# Antibody Fv variants against a Planctomycetota cupin

The starting design is an antibody Fv whose heavy and light chains both sit against the β-strands and adjoining loops of a cupin from Planctomycetota. Binding has not been measured, and every structure and effect described here comes from computational prediction.

Target: MTISLVEFEPHATVEPHSHPHEQMGILLTGNLTFVIAGESHPVHAGGMWRIPGGVEHSAIAGSEAVQAIDIFHPVRADYQ

Starting design: VH: QVQLVQSGAEVKKPGSSVKVSCKASGGTFTSLSIHWVRQAPGQGLEWIGRINPKNGGTNYNQKFKGRATITADKSTSTAYMELSSLRSEDTAVYYCARDEDDDNVSLGYWGQGTLVTVSS VL: QIQLTQSPSSLSASVGDRVTITCSASSSIAFVYWYQQKPGKAPKAWIYYANNLESGVPSRFSGSGSGTDYTLTISSLQPEDFATYYCQQISSSSTTFGGGTKVEIK

The predicted pose of the binder on its target:
């Protein structure tokens, strides 16, 4: 299991991508919206998400900087 | 009800500066970005920059970097855009606009616009 | 940095026609936003995150696309849809508008 702190600047975007690892997370500050198959899934501080391995997703940060904890299973050796 | 009310029209000479104000009322001022966008007569929209009023952080269109200064005063819920070294091609309507909300960063609220005319 | 090219720059169509406006980005972007502007008025947010209608936008409007190519479609044009439509991208460092598409009703 890999756990990391991630930060996004306001209005930052993550282009559509996927990875084999299951991804979970918790939003600490700011707002983050995931888009999956054209559907928006907003997450507010204290909110959590789960993205199954192989599922394509994109994201956008709101007007404030984002801090979040990302959790991957199994371990992401490439983050070491 | 969120409202953005801008200062009145201005006539300026080339080489001078202009400072346009944008007062927010009826909503949250501190966490949502305020943008400045201009539109020359008969032309499209051109983004100048934005400010996050909470921390004062700014981003500028490179075209305006060095001439545009965007500031905010939290105590009065007012954002400002100052443009220096004015030229005739700076004649435009200047809009302030705010992100719609935390979940939607489209420009959901717009001021009424401020006409700035630069002529000799 | 990212340029948005809208086409057509203007069009003329009849009430009831299906209208499609395109927005092409110079490189891949995650999202596009659409605005409607009527003469003498400030723009209004219309579609966000490529395909979500803003509150109060009629269901005849839709958005689609991904990567570099995005569209706004009006399924059955109405007289009140006469306006100029702008696409936009937003990033952490900047934002960019397309050049606009003026829709005229015959």
């Amino acid at each position: 299991m890999t756990i990391s702190l991630v930060e996004f600047e306001p209005h930052a975007t993550v282009e559509p991508h996927s990875h084999p690892h299951e991804q979970m997370g918790i939003l600490l500050t700011g707002n983050l919206t995931f888009v999956i198959a054209g559907e928006s899934h907003p997450v507010h501080a204290g909110g959590m998400w789960r993205i199954p391995g192989g599922v394509e997703h994109s994201a956008i940060a709101g007007s404030e900087a984002v801090q979040a904890i990302d959790i991957f299973h199994p371990v992401r050796a490439d983050y070491q | 009800q969120v409202q953005l009310v801008q200062s009145g029209a201005e006539v300026k000479k080339p080489g001078s500066s202009v400072k346009v104000s944008c007062k927010a009322s009826g909503g949250t001022f501190t966490s949502l970005s305020i943008h400045w966008v201009r539109q020359a007569p008969g032309q499209g929209l051109e983004w100048i920059g934005r400010i996050n009023p909470k921390n004062g952080g700014t981003n500028y269109n490179q075209k305006f970097k060095g001439r545009a200064t965007i500031t905010a005063d939290k105590s009065t819920s007012t954002a400002y855009m100052e443009l220096s070294s004015l030229r005739s091609e700076d004649t435009a309507v200047y809009y302030c606009a705010r992100d719609e909300d935390d979940d939607n960063v489209s420009l959901g609220y717009w001021g009424q616009g401020t006409l700035v005319t630069v002529s000799s | 940095q990212i340029q948005l090219t809208q086409s057509p720059s203007s069009l003329s169509a009849s009430v009831g026609d299906r209208v499609t406006i395109t927005c092409s980005a110079s490189s891949s972007i995650a999202f596009v936003y659409w605005y409607q502007q009527k003469p003498g008025k400030a723009p209004k947010a219309w579609i966000y995150y490529a395909n979500n209608l803003e509150s109060g936008v009629p269901s005849r409007f839709s958005g689609s696309g991904s990567g570099t190519d995005y569209t706004l479609t009006i399924s059955s044009l109405q007289p009140e849809d006469f306006a100029t439509y702008y696409c936009q991208q937003i990033s952490s460092s900047s934002t960019t508008f397309g050049g606009g598409t003026k829709v005229e009703i015959k």

Binder residues carry H: (heavy) or L: (light), and target residues have no prefix. Numbering is sequential along each chain rather than following an antibody scheme.

From CDR-H3, H:V105 lies against H11, I60 and G62, H:D99 hydrogen-bonds to H11 and S63, and H:D103 hydrogen-bonds to N31 and H44. H:K54 forms a salt bridge with E64. L:F31 and L:Y49 cover the strand surface around I60, while L:S92 pairs its backbone with that of H11.

## Trial 1

H:L32→Y/H:N52→L leaves predicted binding essentially unchanged, and the starting design is retained. H:N52 gives up its hydrogen bond to the S63 backbone, but the leucine rests against S63 and E64, and H:R50 gains a hydrogen bond to H11. These changes may offset one another. Either residue at H:32 only grazes S63.

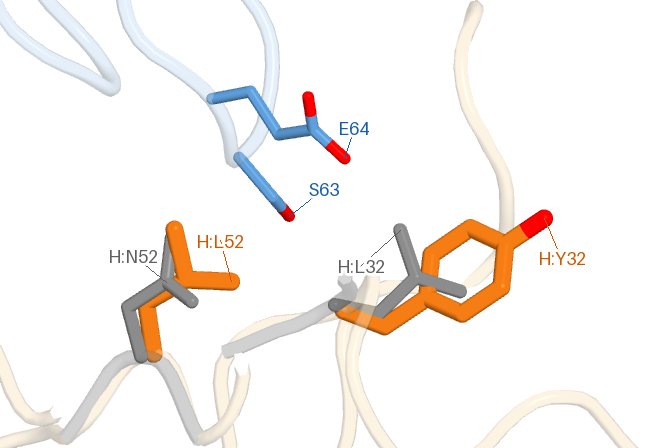
H:N52→L/H:L32→Y beside S63 and E64, with old side chains in gray, new ones in orange and target residues in blue. Dashes in these pictures mark polar contacts in a single prediction; the text goes by what most predictions agree on, which may be fewer bonds.

## Trial 2

H:D99→L/H:V105→Q ranks higher and becomes the best design so far. H:L99 cannot make the aspartate's hydrogen bonds to H11 and S63, but H:S33 now bonds to both. H:Q105 keeps the valine's contact with I60 and adds hydrogen bonds to H11 and the A61 backbone. Its longer reach may help, although the two edits are not separated.

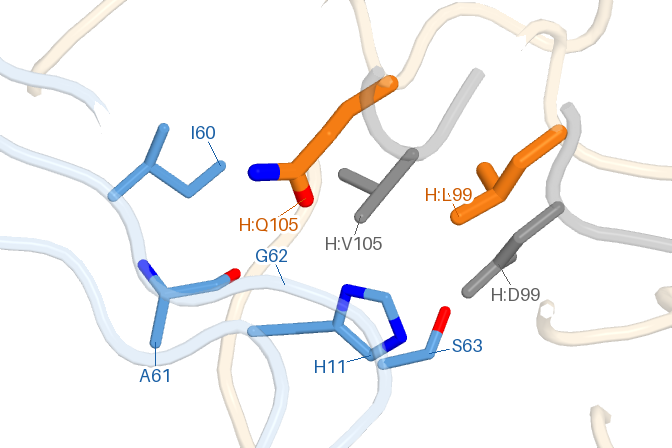
H:V105→Q/H:D99→L with H11, I60, A61, G62 and S63.

## Trial 3

H:L32→S/L:S92→Y is predicted to diminish binding. The tyrosine touches E9 and A12 but lacks the serine's backbone hydrogen bond to H11, which also loses its bond to H:Q105 and its contact with L:I90. The bulky ring may displace CDR-L3, while H:32 remains peripheral.

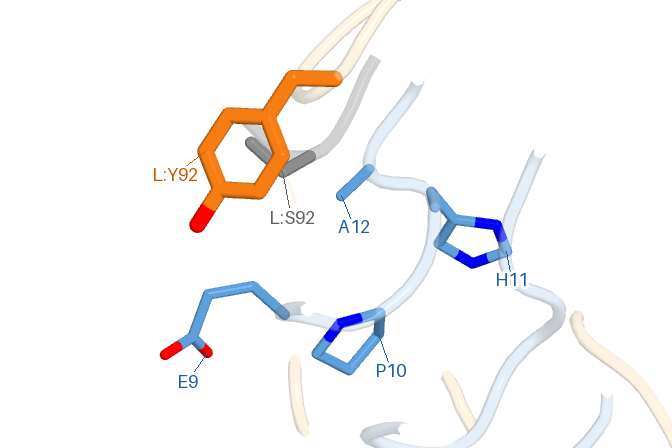
L:S92→Y beside E9, P10, H11 and A12.

## Trial 4

With H:D103→S/L:F31→I, the modelled interface deteriorates. The serine still meets P42 but loses the aspartate's hydrogen bond to H44, and the isoleucine keeps I60 but loses V35. Both replacements are smaller, so insufficient reach at either site could be responsible.

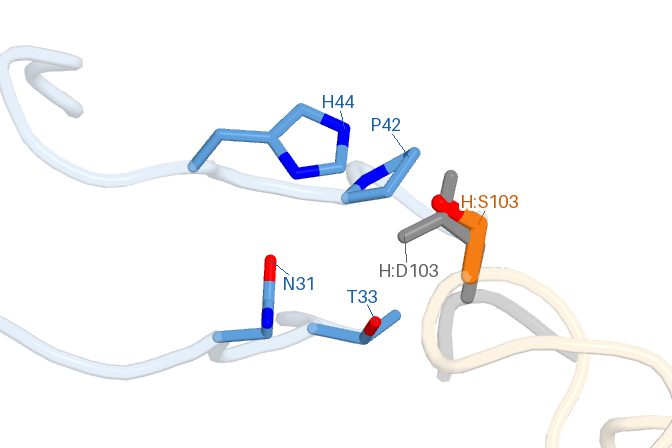
H:D103→S with N31, T33, P42 and H44.

## Trial 5

H:D103→M/L:A30→W comes out behind in the prediction. Methionine lies against N31, P42 and H44 without hydrogen-bonding to H44, while tryptophan extends the alanine's T13 contact to E15 and P16. The added surface may fail to repay the lost polar interaction, or the tryptophan may carry its own cost.

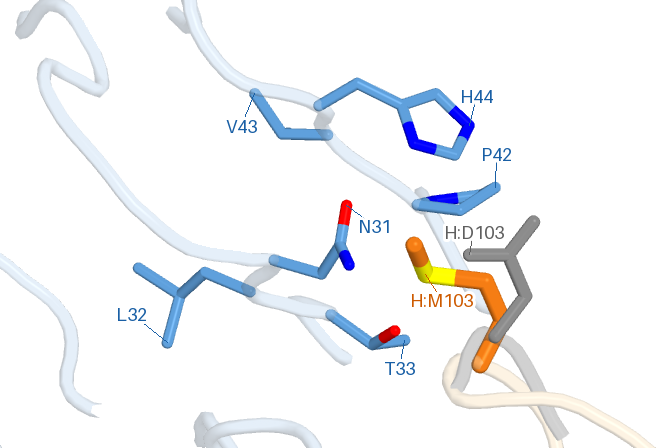
H:D103→M among N31, T33, P42 and H44.

## Trial 6

L:I29→L/L:S91→I ranks lower. Neither position makes much contact before or after, but their neighbours suffer: L:A30 leaves T13, L:I90 leaves H11, and L:S92 loses its backbone bond to H11. This suggests an indirect effect on the shape of the light-chain loops.

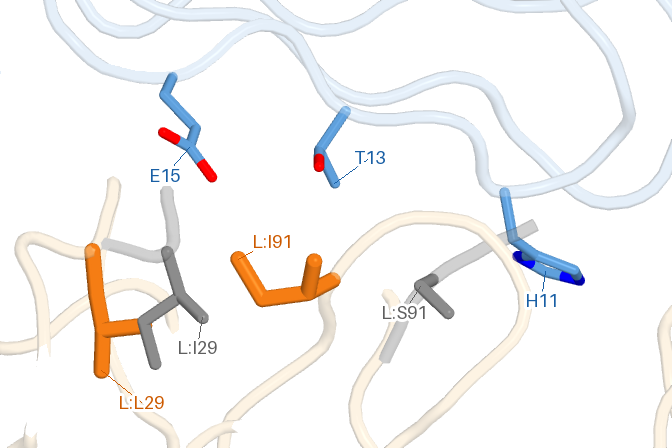
L:S91→I/L:I29→L near H11, T13 and E15.

## Trial 7

H:D102→N/L:S92→G reduces predicted binding. Asparagine preserves the hydrogen bonds to S63 but loses the negative charge and the G62 contact. The glycine backbone bonds to T13 instead of H11, and L:I90 also loses H11. A more flexible CDR-L3 is one plausible cause, and the neutralized H:102 is another.

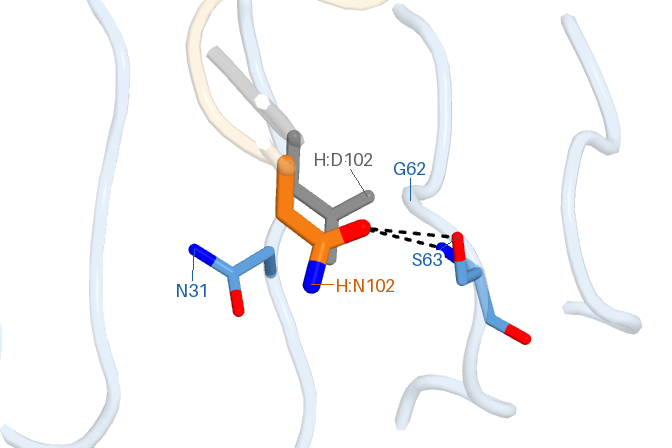
H:D102→N with N31, G62 and S63.

## Trial 8

H:R50→K/H:N52→F ranks below the best design so far. Lysine maintains the arginine's H11 contact, while phenylalanine trades the hydrogen bond to the S63 backbone for packing against S63 and E64. Leucine makes the same trade without net cost in trial 1, so ring size, the lysine or the accompanying loss of L:I90 from H11 may matter more.

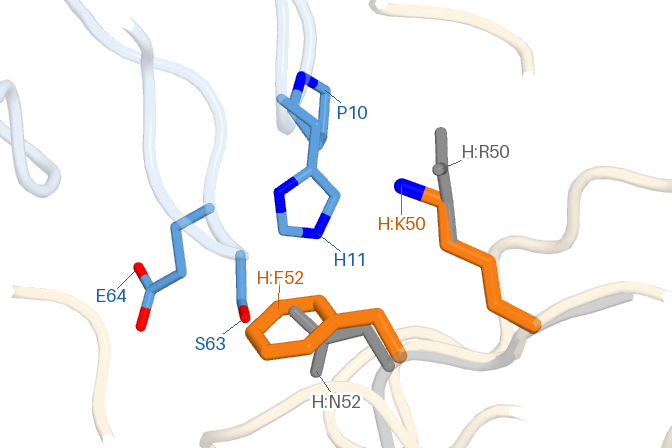
H:N52→F/H:R50→K with P10, H11, S63 and E64.

## Trial 9

After H:S33→L/H:Q105→V, the modelled interface deteriorates. H:L33 keeps a backbone bond to S63 but replaces the serine's side-chain hydrogen bonds with nonpolar contact. H:V105 touches H11, losing I60 and the glutamine's bonds to H11 and A61. The shorter valine may fill this site less well, though either edit could contribute.

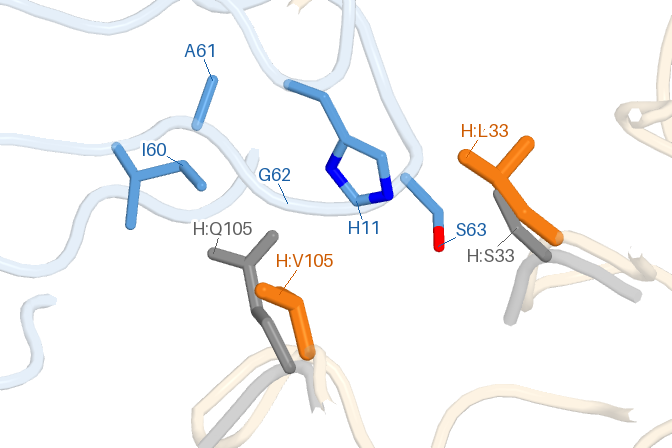
H:Q105→V/H:S33→L with H11, I60, A61, G62 and S63.

## Trial 10

H:Q105→F/L:A30→W ranks far lower. The prediction cannot place the Fv reliably, so no contacts are available to explain the result. L:A30→W accompanies a smaller decline in trial 5, which hints that a rigid aromatic ring fits poorly between H11 and I60.

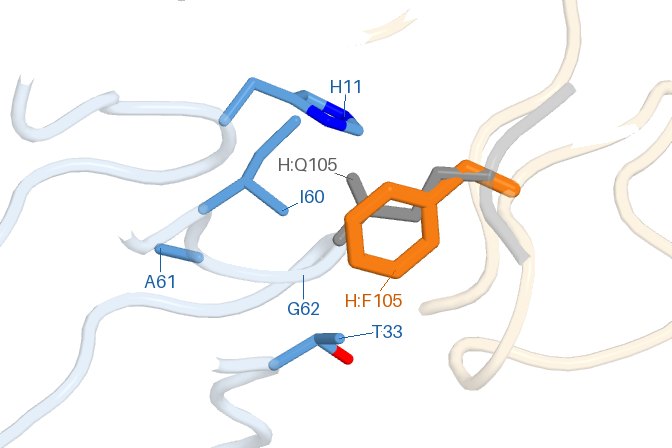
H:Q105→F with H11, T33, I60, A61 and G62.

## Trial 11

H:S31→Q/L:Y33→R is predicted to diminish binding. Both positions stay at the fringe of contact, H:31 near S63 and L:33 near I60, while L:A30 loses T13. These small changes do not clearly explain the outcome, although a charge near the nonpolar I60 could be unfavorable.

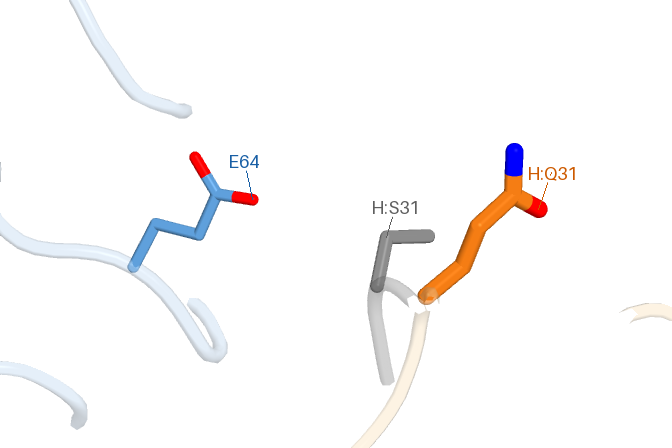
H:S31→Q beside E64.

## Trial 12

H:S33→A/L:S28→G comes out roughly level in the prediction and is not carried forward. Alanine gives up the hydrogen bonds to H11 and S63, and L:28 stays only marginally in contact with E15. The bonds made by H:S33 therefore appear dispensable.

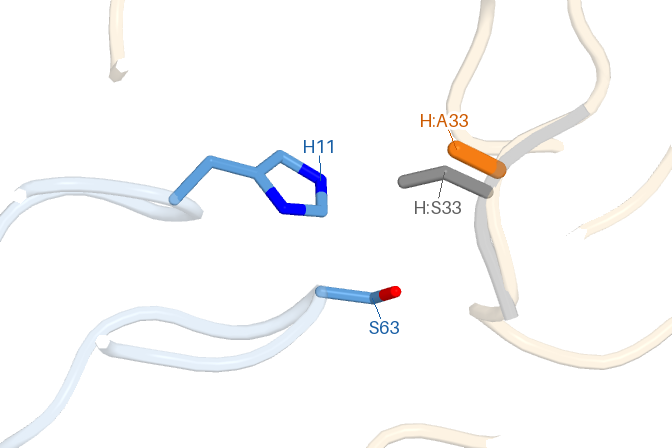
H:S33→A with H11 and S63.

## Trial 13

With H:D102→E/L:A30→S, predicted binding is reduced. Glutamate retains the charge but loses the aspartate's hydrogen bonds to S63 and its close fit against N31 and G62, suggesting that side-chain length matters here. L:S30 also loses the alanine's T13 contact and may share the cost.

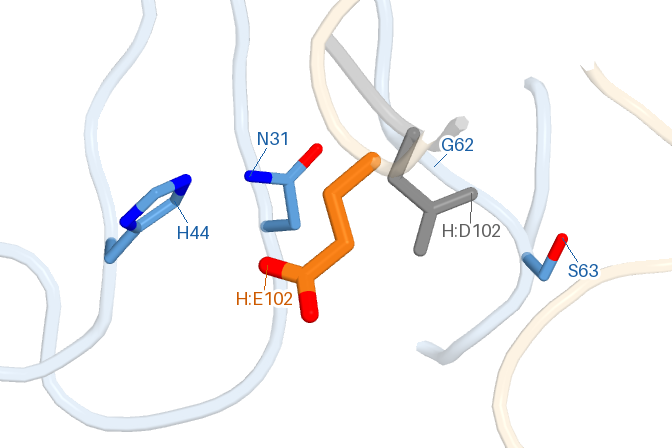
H:D102→E among N31, H44, G62 and S63.

## Trial 14

H:L32→Y/H:Q105→V comes out behind in the prediction. Valine touches I60 but cannot hydrogen-bond to H11 or A61 as glutamine does, and L:A30 loses T13. H:Y32 hardly reaches the target and is tolerated in trial 1, making the valine the likelier cause, consistent with trial 9.

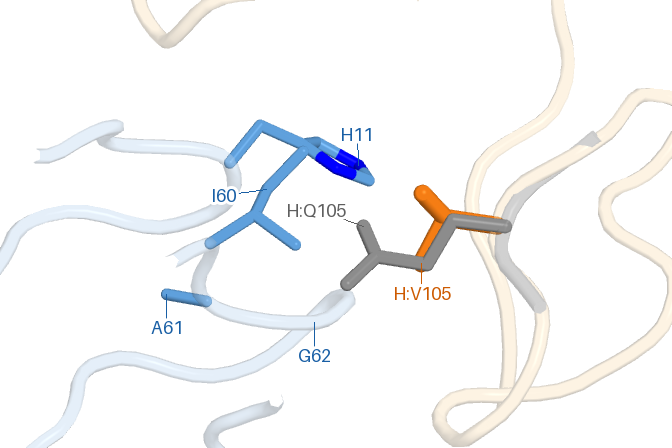
H:Q105→V with H11, I60, A61 and G62.

## Trial 15

H:Q105→L/L:Y49→V is predicted to boost binding, and both edits are carried forward. Leucine replaces the glutamine's hydrogen bonds with nonpolar contact across H11, I60 and G62, so fit may matter more than polarity at H:105. L:V49 relinquishes most of the tyrosine's contact with T33, V35, S40 and I60, while L:S28 reaches E15 and framework residue L:S66 hydrogen-bonds to E56. Removing the ring may let the light chain settle differently, but neither edit is tested alone.

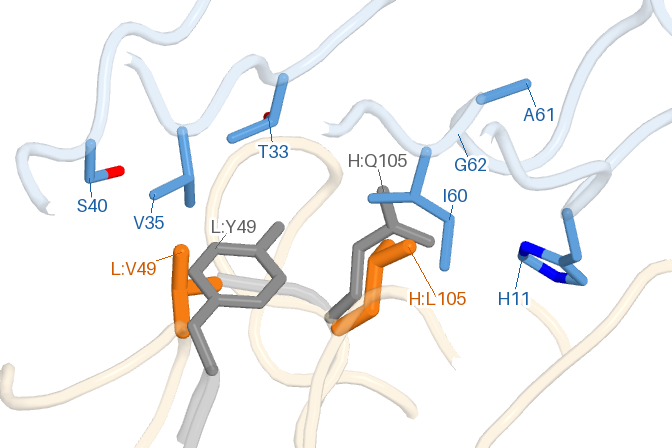
H:Q105→L/L:Y49→V with H11, T33, V35, S40, I60, A61 and G62.

## Trial 16

With L:S91→N/L:S92→K, the modelled interface improves, and this variant becomes the best design so far. Lysine preserves the backbone bond to H11 and adds a salt bridge to E9, while H:D103 gains a hydrogen bond to N31. L:91 only skims H11 and T13 in either form. The charge pair is the most direct explanation, although the asparagine could also influence the loop.

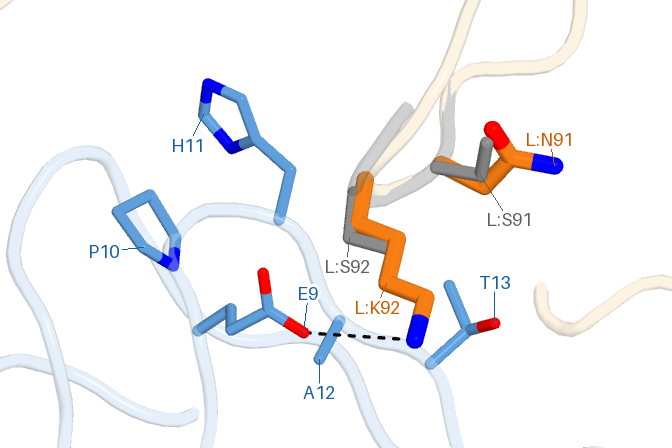
L:S92→K/L:S91→N along E9, P10, H11, A12 and T13.

## Trial 17

L:N52→Y/L:K92→Y sharply reduces predicted binding. L:Y92 keeps the backbone bond to H11 and touches A12, but the E9 salt bridge disappears. L:Y52 rests against S40 and bonds to its backbone instead of its side chain. The hydrogen bonds from L:S66 to E56 and H:D103 to N31 also break, so the decline may combine lost charge pairing with a wider shift.

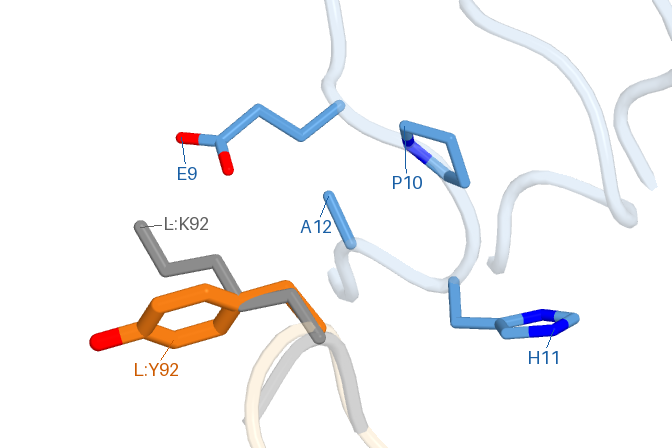
L:K92→Y beside E9, P10, H11 and A12.

## Final design

The overall best is the variant from trial 16, which ranks far higher than the start. It carries H:D99→L/H:V105→L/L:Y49→V/L:S91→N/L:S92→K, and its interface is predicted with confidence.

Final sequence: VH: QVQLVQSGAEVKKPGSSVKVSCKASGGTFTSLSIHWVRQAPGQGLEWIGRINPKNGGTNYNQKFKGRATITADKSTSTAYMELSSLRSEDTAVYYCARLEDDDNLSLGYWGQGTLVTVSS VL: QIQLTQSPSSLSASVGDRVTITCSASSSIAFVYWYQQKPGKAPKAWIYVANNLESGVPSRFSGSGSGTDYTLTISSLQPEDFATYYCQQINKSSTTFGGGTKVEIK

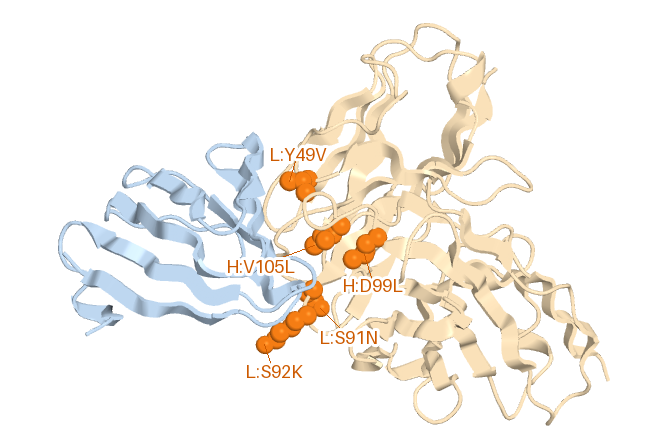
The final complex, with the target in pale blue, the binder in pale orange and side chains that differ from the start as orange spheres.

## What the predictions favor

The predictions favor a closely fitted centre around H11 and I60, surrounded by polar contacts. At H:105 they favor a medium-length side chain: leucine and glutamine appear in improved variants, whereas valine and especially phenylalanine accompany declines. The aromatic L:F31 covers V35 and S58 through I60, L:I90 meets H11, and the small L:A30 meets T13.

Around this centre, the favored design pairs lysines with target glutamates, L:K92 with E9 and H:K54 with E64, although the latter is never varied. It also keeps the backbone bond from L:92 to H11, a compact polar L:N52 at S40, and short acidic side chains at H:102 and H:103 for S63, N31 and H44.

Because every trial pairs two edits, preferences at single positions remain inferences. With that limit, the predictions argue against aromatic residues at H:105, L:30 or L:92, against replacing either H:D102 or H:D103, and against changes that pull CDR-L3 away from H11.